Engineer: The target is a Streptomyces protein containing the C-terminal domain of large ribosomal subunit protein bL12.

Target sequence: MDMALLFLFPLLGLLAWNIESRIERVNRKVSRLERKIDLILDQLGLQEENPELARIADLARTGQKIKAIKAYREFTGEGLAEAKNAVERLATRA

Starting antibody Fv, numbered sequentially along each chain: VH: EVQLQQSGTVLARPGTSVKMSCKASGYTFTGHQMHWVKQRPGQGLEWIGSINPKTGYTNYKQKFKGKAKLTAVTSASTAYMEVNSLTNEDSAVYYCTRDGDDVELAYWGQGTLVTVSA VL: DIQMTQTTSSLSASLGDRVTIGCRASQDLRIYVNWYQQKPDGAVRLLIYYSKYLESGVPSRFSGSGSGTHFSLTISNLEQEDIGTYFCHQDWYDEDTFGSGTKLEIK

Predicted complex (target, then binder):
């Protein structure tokens, strides 16, 4: 009986470790795929069409910078510095 | 220091037009939007519209479309507003005001008084 | 059209008093309300932006609060130079709008 317990505990530990390792590998692969998709979209210059982002771009292009920054912060939740940079990029890309 | 120097008092007759100026100094004129605000005697403030001096793009409050015309001359660092077809309702102080980092109406000129009378 | 309502058109107070000026909006403005002071000579200056932040050079006895549709400006320890008319303002929506103003007098 003692010898059987000595082998059972290490076996269960290996199984648990194996399952956890598989989950972690899957998570890493998902993260890598997300980054690669972002890089592809950036290289192609493609953006999801979004009415609010289009409105923000129109505000930026027409020189309504303050309204564009406010709308961008509300839409994205980003800080002021990021919103200022994004609005400048939107104003020049059109 | 940002300064907005507005043109002097105008006494005008009904049916004529007036063109007032706002000379900017202390900053890069084309880097900021210019706004105009109306205040009738004893009344509150009313936004008229704005101009982007770099592009010439204008945005007007609906009631002032066709009534006010905003322009800018970048070589003179000066914004202009013309109010046409003057009536007694156009008698007011008119302010120019420049945007800031966080608000549209951050820096104010001293105002131009326009009086319309027969 | 965004309506900004200042129900108190005139307010009389004594030196050293604490006064509060209210402003209500017809729509949710989040935090995007500004406060302006107009002196008796007509000069206008920004006091408060984003509902609560003090503009540079404005005395700390001025403070603002509120979000959504209810906003207030508070002046503590009232001084003679605080005489004037106070306007709330929104620049979140396409056409800027002001409140009707609250004239502050010292008795």
């Amino acid at each position: 009986m003692d010898m059987a317990l000595l082998f059972l505990f290490p076996l269960l530990g290996l199984l648990a470790w194996n399952i956890e390792s598989r989950i972690e590998r899957v998570n890493r692969k998902v993260s890598r795929l997300e980054r690669k998709i972002d890089l592809i979209l950036d290289q192609l210059g493609l953006q999801e069409e979004n009415p609010e982002l289009a409105r923000i771009a129109d505000l930026a292009r027409t020189g309504q910078k303050i309204k564009a920054i406010k709308a961008y912060r509300e839409f994205t939740g980003e800080g002021l510095a990021e919103a200022k940079n994004a609005v400048e990029r939107l104003a020049t890309r059109a | 220091e940002v300064q907005l120097q507005q043109s002097g008092t105008v006494l005008a007759r009904p049916g004529t037009s007036v063109k007032m100026s706002c000379k900017a100094s202390g900053y890069t004129f084309t880097g900021h939007q210019m706004h105009w605000v109306k205040q009738r005697p004893g009344q509150g403030l009313e936004w008229i519209g704005s101009i982007n001096p770099k592009t010439g793009y204008t945005n007007y409050k609906q009631k002032f479309k066709g009534k006010a015309k905003l322009t800018a001359v970048t070589s003179a660092s000066t914004a202009y507003m013309e109010v046409n077809s003057l009536t007694n309702e156009d008698s007011a102080v008119y302010y120019c005001t420049r945007d800031g980092d966080d608000v549209e109406l951050a820096y104010w000129g001293q105002g131009t008084l326009v009086t319309v009378s027969a | 059209d965004i309506q900004m309502t200042q129900t108190t058109s005139s307010l009389s107070a004594s030196l050293g008093d604490r006064v509060t000026i209210g402003c209500r909006a017809s729509q949710d403005l989040r935090i995007y309300v500004n406060w302006y002071q107009q002196k008796p000579d007509g000069a206008v200056r920004l006091l408060i932006y984003y509902s609560k932040y003090l503009e540079s050079g404005v005395p700390s006895r001025f403070s603002g609060s509120g979000s959504g549709t209810h906003f207030s400006l508070t002046i503590s320890n009232l001084e003679q130079e605080d005489i004037g008319t106070y306007f709330c303002h929104q620049d979140w929506y396409d056409e800027d709008t002001f409140g009707s103003g609250t004239k502050l007098e010292i008795k």

Analyst: Every structure and outcome here is predicted, and none comes from a binding measurement.

Engineer: Is heavy D102Y, in CDR-H3, expected to increase affinity?

Analyst: Yes, an increase is expected, and it becomes the current lead. Heavy Asp102 only grazes target Ile66, Lys70 and Leu80, whereas tyrosine rests against Leu80 and Lys84. Its ring probably suits the leucine and the lysine's hydrocarbon stem better than a short, charged group does. Light Tyr32 also gains a hydrogen bond to target Arg73.

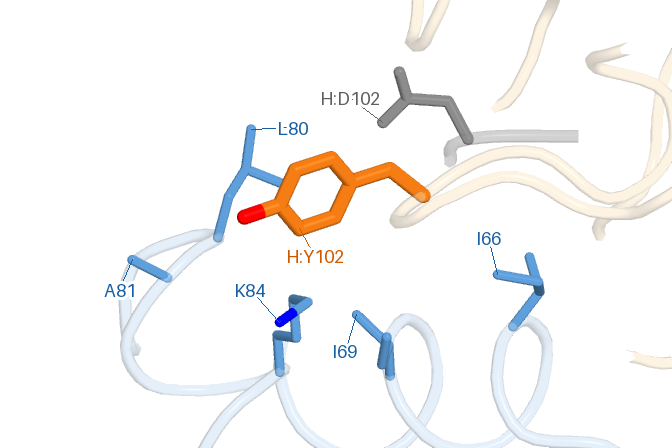
Heavy D102Y near target Leu80 and Lys84, with the old side chain gray, the new one orange and target residues blue. Each close-up shows one of several predicted models, with close polar atoms joined by dashes; the description keeps to bonds found in a majority of the models.

Engineer: Does a variant combining light R30H, Y53I, D91I and Y93V gain or lose affinity?

Analyst: It is predicted to lose a great deal, and no reliable pose emerges. In the current lead, light Arg30 and Asp91 form salt bridges with target Glu74 and Lys70, light Tyr53 touches target Leu80, and light Tyr93 bonds to target Lys67 through the backbone. Removing the charge pairs is a plausible cause, but no edit is isolated.

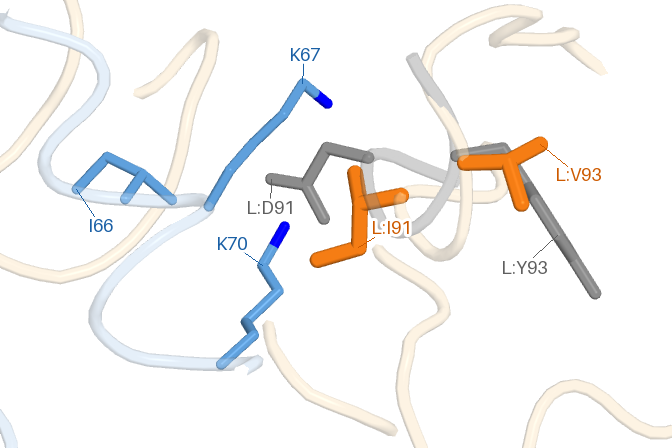
Light D91I and Y93V, overlaid on the earlier pose near target Ile66, Lys67 and Lys70.

Engineer: Are heavy T55Y and Y102W with light Y32F and Y53V expected to enhance or reduce affinity?

Analyst: To reduce it sharply, leaving the pose uncertain. Phenylalanine lacks the hydroxyl of light Tyr32, which hydrogen-bonds to target Arg73 and Glu74. Heavy Tyr102 and light Tyr53 both lie against target Leu80, while heavy Thr55 has no consistent contact. Lost bonds or a changed fit could be responsible.

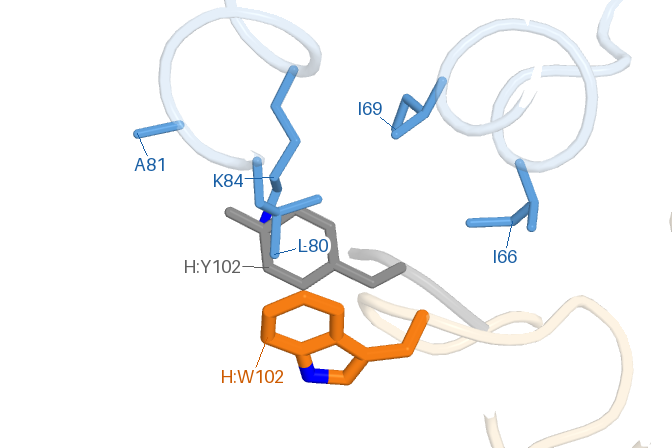
Heavy Y102W near target Ile66, Leu80 and Lys84.

Engineer: Is light D94S, in CDR-L3, beneficial, detrimental or neutral?

Analyst: Detrimental in the prediction, with no dependable pose. Light Asp94 only brushes target Lys67, so direct contact explains little. Its negative charge may help near that lysine.

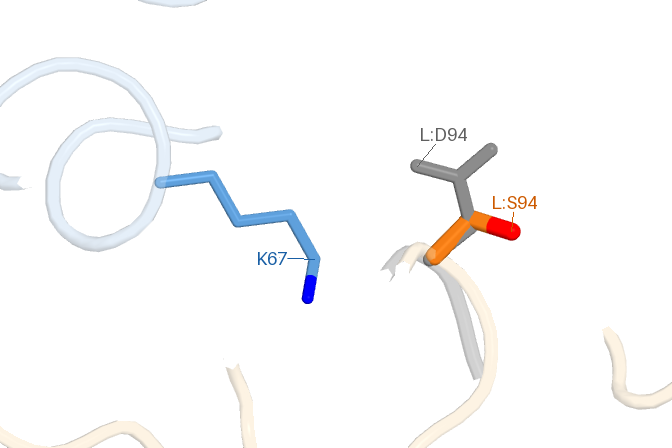
Light D94S beside target Lys67.

Engineer: Should light Y50V, in CDR-L2, raise affinity?

Analyst: Yes, a rise is expected, and this variant is now the current lead. Light Tyr50 lies against target Lys70 and Leu80, and valine keeps only Leu80. A compact hydrophobic group may fit better beside the leucine, though the contacts alone don't explain the gain.

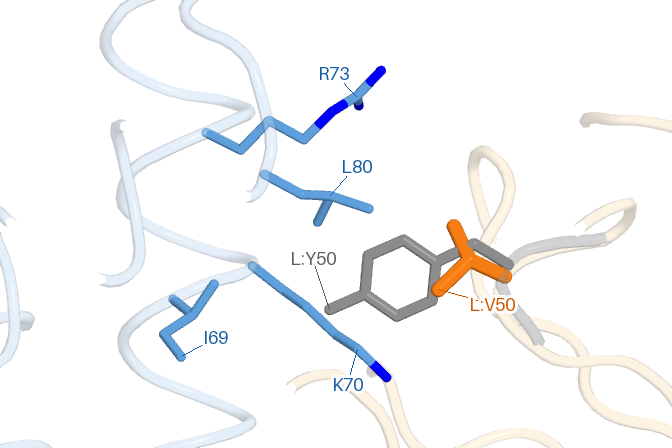
Light Y50V near target Lys70 and Leu80.

Engineer: Does heavy D99Q gain or lose affinity?

Analyst: It loses heavily in the prediction, and the binder has no clear placement. Heavy Asp99 makes only marginal contact with target Ile66. Its charge or short length might support the shape of CDR-H3, but that is inference.

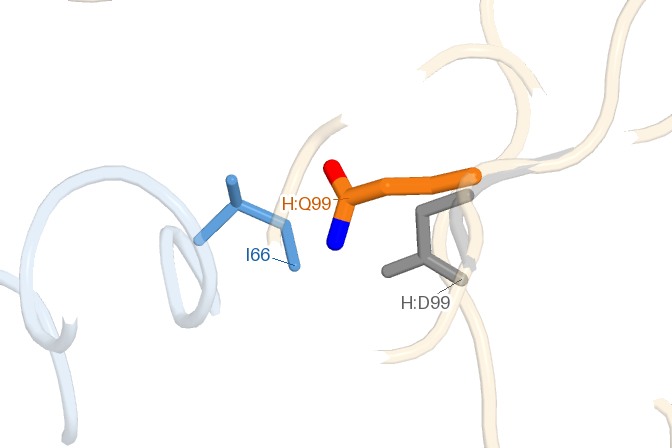
Heavy D99Q, overlaid on the earlier pose near target Ile66.

Engineer: Is light W92F likely to be enhancing or reducing?

Analyst: It is expected to enhance affinity, and joins heavy D102Y and light Y50V in the current lead. Light Trp92 sits against target Lys70, Ala71 and Glu74. Phenylalanine gives up Ala71 but keeps the others, so the smaller ring may settle more easily against this helix.

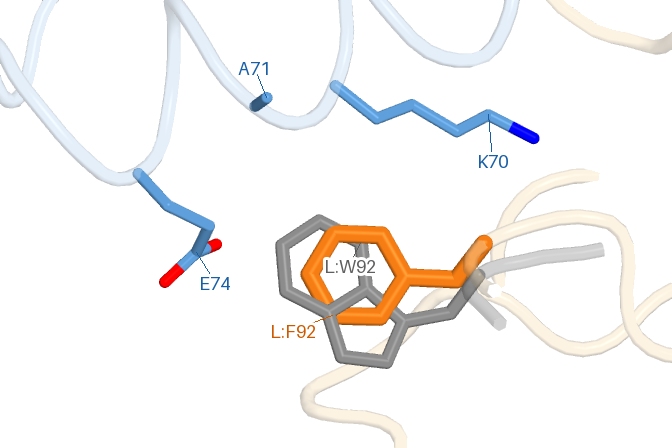
Light W92F near target Lys70, Ala71 and Glu74.

Engineer: How would you label light D94S on this current lead?

Analyst: Strongly detrimental, as modelled. Aspartate's faint contact with target Lys67 gives way to a serine with no lasting contact. That seems too little to explain the drop, although longer-range charge attraction could contribute.

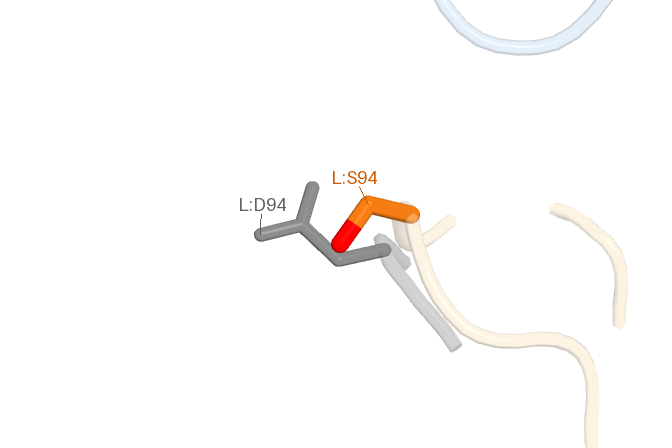
Light D94S, with the earlier binder overlaid on the new pose and no target residue close enough to draw.

Engineer: Is heavy Y57A, in CDR-H2, expected to increase affinity?

Analyst: No, little change is expected, and the current lead stays. Heavy Tyr57 leans on target Thr62, which alanine hardly reaches. That ring contact appears dispensable.

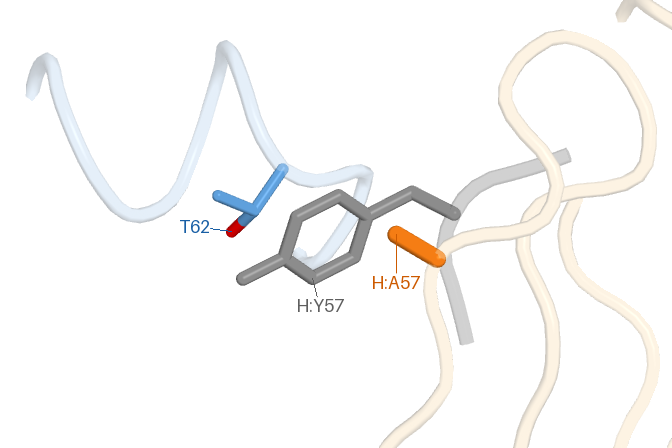
Heavy Y57A beside target Thr62.

Engineer: Do heavy V103T and E104G with light Y53P and D96L gain or lose affinity?

Analyst: They are predicted to lose much of it, with no trustworthy pose. Heavy Glu104 and light Asp96 both form salt bridges with target Lys67, and both charges disappear. Heavy Val103 and light Tyr53 touch the target only lightly, but glycine and proline could also disturb the loops. These effects can't be separated.

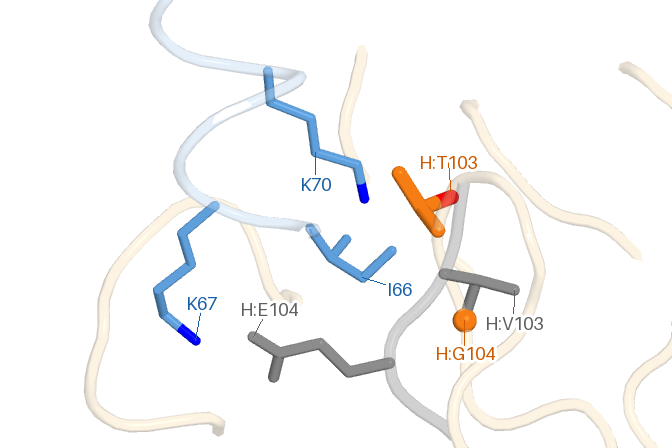
Heavy E104G and V103T, overlaid on the earlier pose near target Ile66, Lys67 and Lys70.

Engineer: Would light D91Q enhance or reduce affinity?

Analyst: A large reduction is expected. Light Asp91 forms a salt bridge with target Lys70, whereas neutral glutamine manages only a backbone hydrogen bond there. Heavy Tyr102 also loses its backbone bond to that lysine. New contacts with target Ile69 and Leu80 don't compensate, suggesting that the charge pair matters.

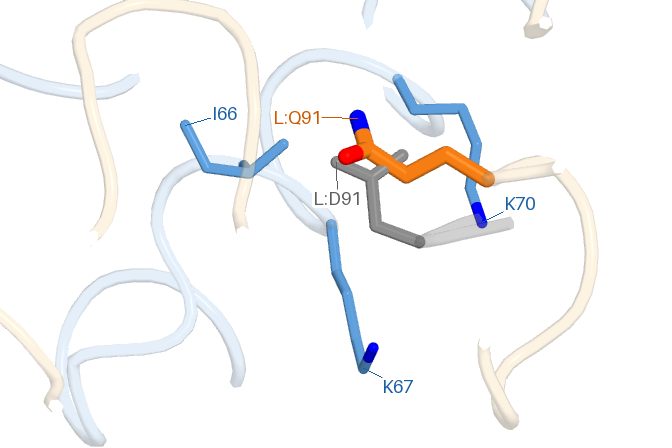
Light D91Q near target Ile66, Lys67 and Lys70.

Engineer: Which label fits light Y32H, in CDR-L1?

Analyst: Highly detrimental, by prediction. Light Tyr32 lies against target Lys70 and Glu74 and hydrogen-bonds to Arg73 and Glu74. With histidine, the binder adopts another pose, in which this residue meets target Lys36. The shorter side chain probably can't reproduce tyrosine's combination of reach and packing.

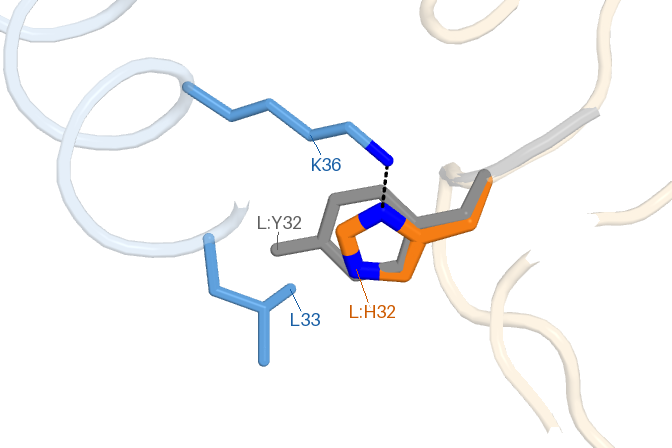
Light Y32H near target Leu33 and Lys36, with the earlier binder overlaid on the new pose.

Engineer: Is an affinity increase expected from heavy Y102V?

Analyst: No, a steep decrease is expected. Valine keeps tyrosine's backbone bond to target Lys70 and its contact with Leu80, but misses Lys84. Heavy Asp101 also loses target Lys84, light Val50 loses target Leu80, and light Tyr32 loses its bond to target Arg73. Hydrophobicity alone seems insufficient without the ring's reach.

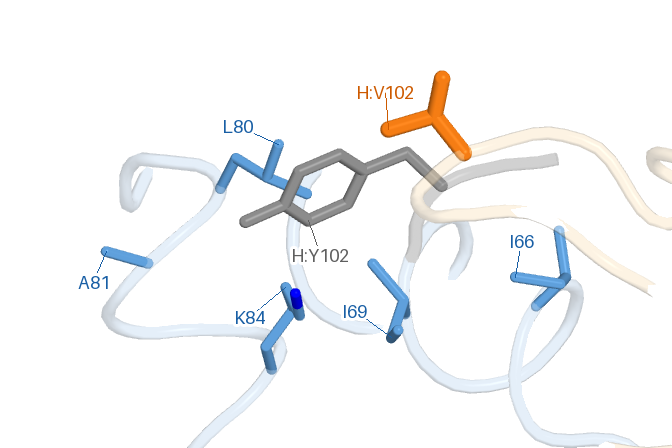
Heavy Y102V near target Leu80, Ala81 and Lys84.

Engineer: Does light D94Y gain or lose affinity?

Analyst: It loses affinity in the model. Where aspartate skims target Lys67, tyrosine makes a backbone hydrogen bond to it and rests on target Gln64. The added contacts don't account for a loss, but like serine, tyrosine removes a negative charge.

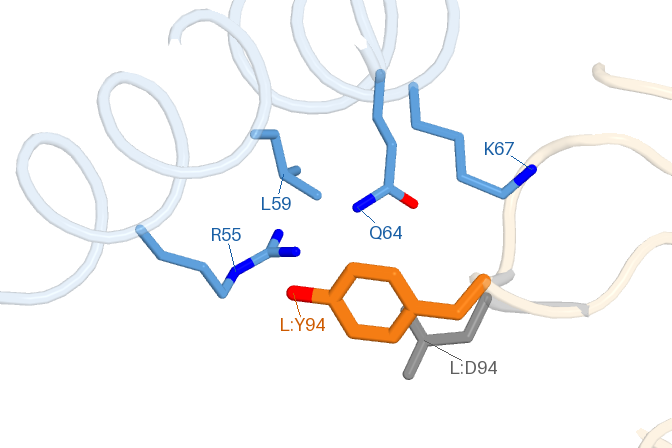
Light D94Y near target Gln64 and Lys67.

Engineer: Is heavy V103T alone enhancing or reducing?

Analyst: It is expected to reduce affinity greatly, and no pose is convincing. Heavy Val103 just reaches target Ile66 and Lys70. Threonine is similar in size but replaces a methyl with a hydroxyl, which may upset nonpolar packing in CDR-H3. The sparse contacts leave the cause open.

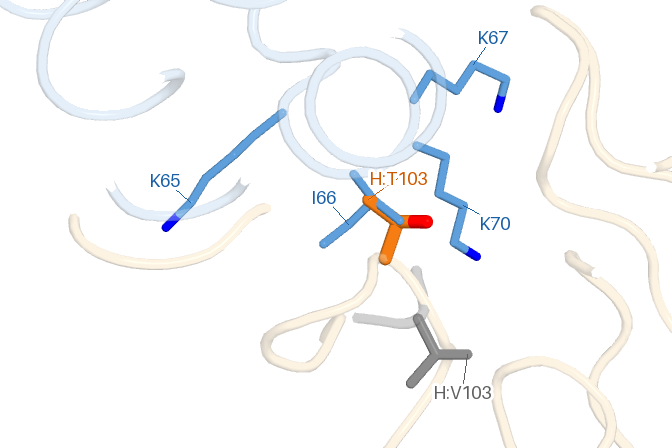
Heavy V103T, overlaid on the earlier pose near target Ile66 and Lys70.

Engineer: What label goes on heavy H32Y and N52Y with light Y93F and D94S?

Analyst: Beneficial, as predicted, so all four enter the current lead. Heavy Asn52 only brushes target Gly63, while tyrosine covers Thr62 and Gly63, where glycine's lack of a side chain may let a ring approach closely. Heavy Gln33 and Asp99 gain packing against target Gln64 and Ile66, respectively. Heavy position 32 has no stable contact either way. Light Phe93 keeps the backbone bond to target Lys67, and light Ser94 still skims that lysine. No single edit can take the credit, and light D94S, unfavorable alone, may simply be offset by the others.

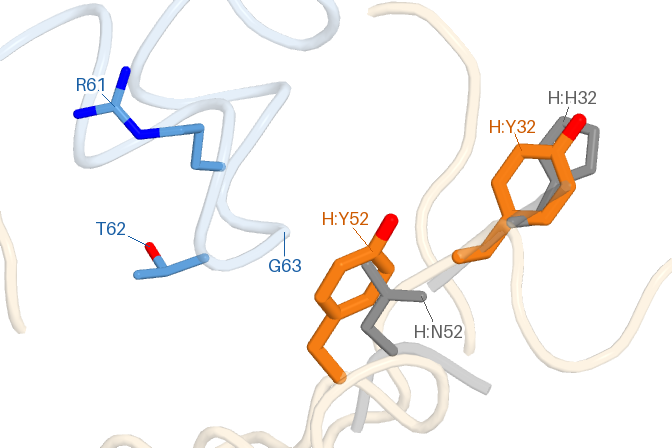
Heavy N52Y and H32Y, with target Arg61, Thr62 and Gly63.

Engineer: Which design is best overall?

Analyst: That one, carrying heavy H32Y, N52Y and D102Y with light Y50V, W92F, Y93F and D94S. It is predicted to bind far better than the start, with a confidently modelled interface.

Final sequence: VH: EVQLQQSGTVLARPGTSVKMSCKASGYTFTGYQMHWVKQRPGQGLEWIGSIYPKTGYTNYKQKFKGKAKLTAVTSASTAYMEVNSLTNEDSAVYYCTRDGDYVELAYWGQGTLVTVSA VL: DIQMTQTTSSLSASLGDRVTIGCRASQDLRIYVNWYQQKPDGAVRLLIYVSKYLESGVPSRFSGSGSGTHFSLTISNLEQEDIGTYFCHQDFFSEDTFGSGTKLEIK

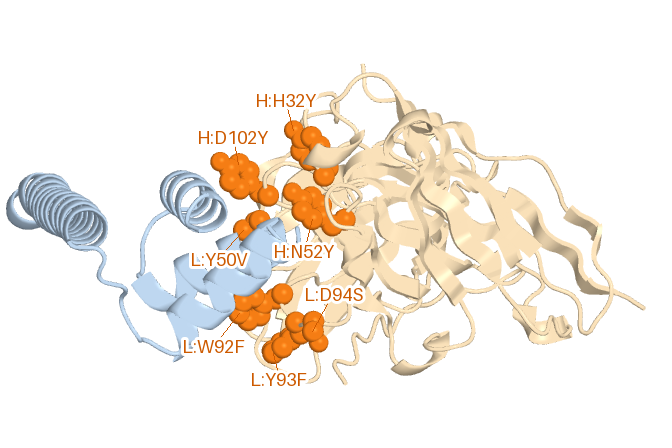
The whole final complex, with the target pale blue, the binder pale orange and side chains that differ from the start as orange spheres.

Engineer: So what does this target want from a binder?

Analyst: The predictions favor complementary charges with well-sized hydrophobic groups around them. Light Asp91 pairs with target Lys70. Heavy Glu104 and light Asp96 pair with target Lys67, and light Arg30 with target Glu74, though these are changed only in combinations.

They favor tyrosine at light 32 for target Arg73 and Glu74, and at heavy 102 to span target Leu80, Ala81 and Lys84. Smaller side chains do better at light 50 and 92, with valine against target Leu80 and phenylalanine against target Lys70 and Glu74. Heavy Tyr52 over target Thr62 and Gly63 is promising but unproven alone, and heavy 57 tolerates alanine.

They argue against neutralizing light Asp91, shortening light Tyr32 or heavy Tyr102, and replacing light Asp94 on its own. Heavy Asp99 and Val103 are also best kept, since even conservative edits there are predicted to be costly despite their modest contacts.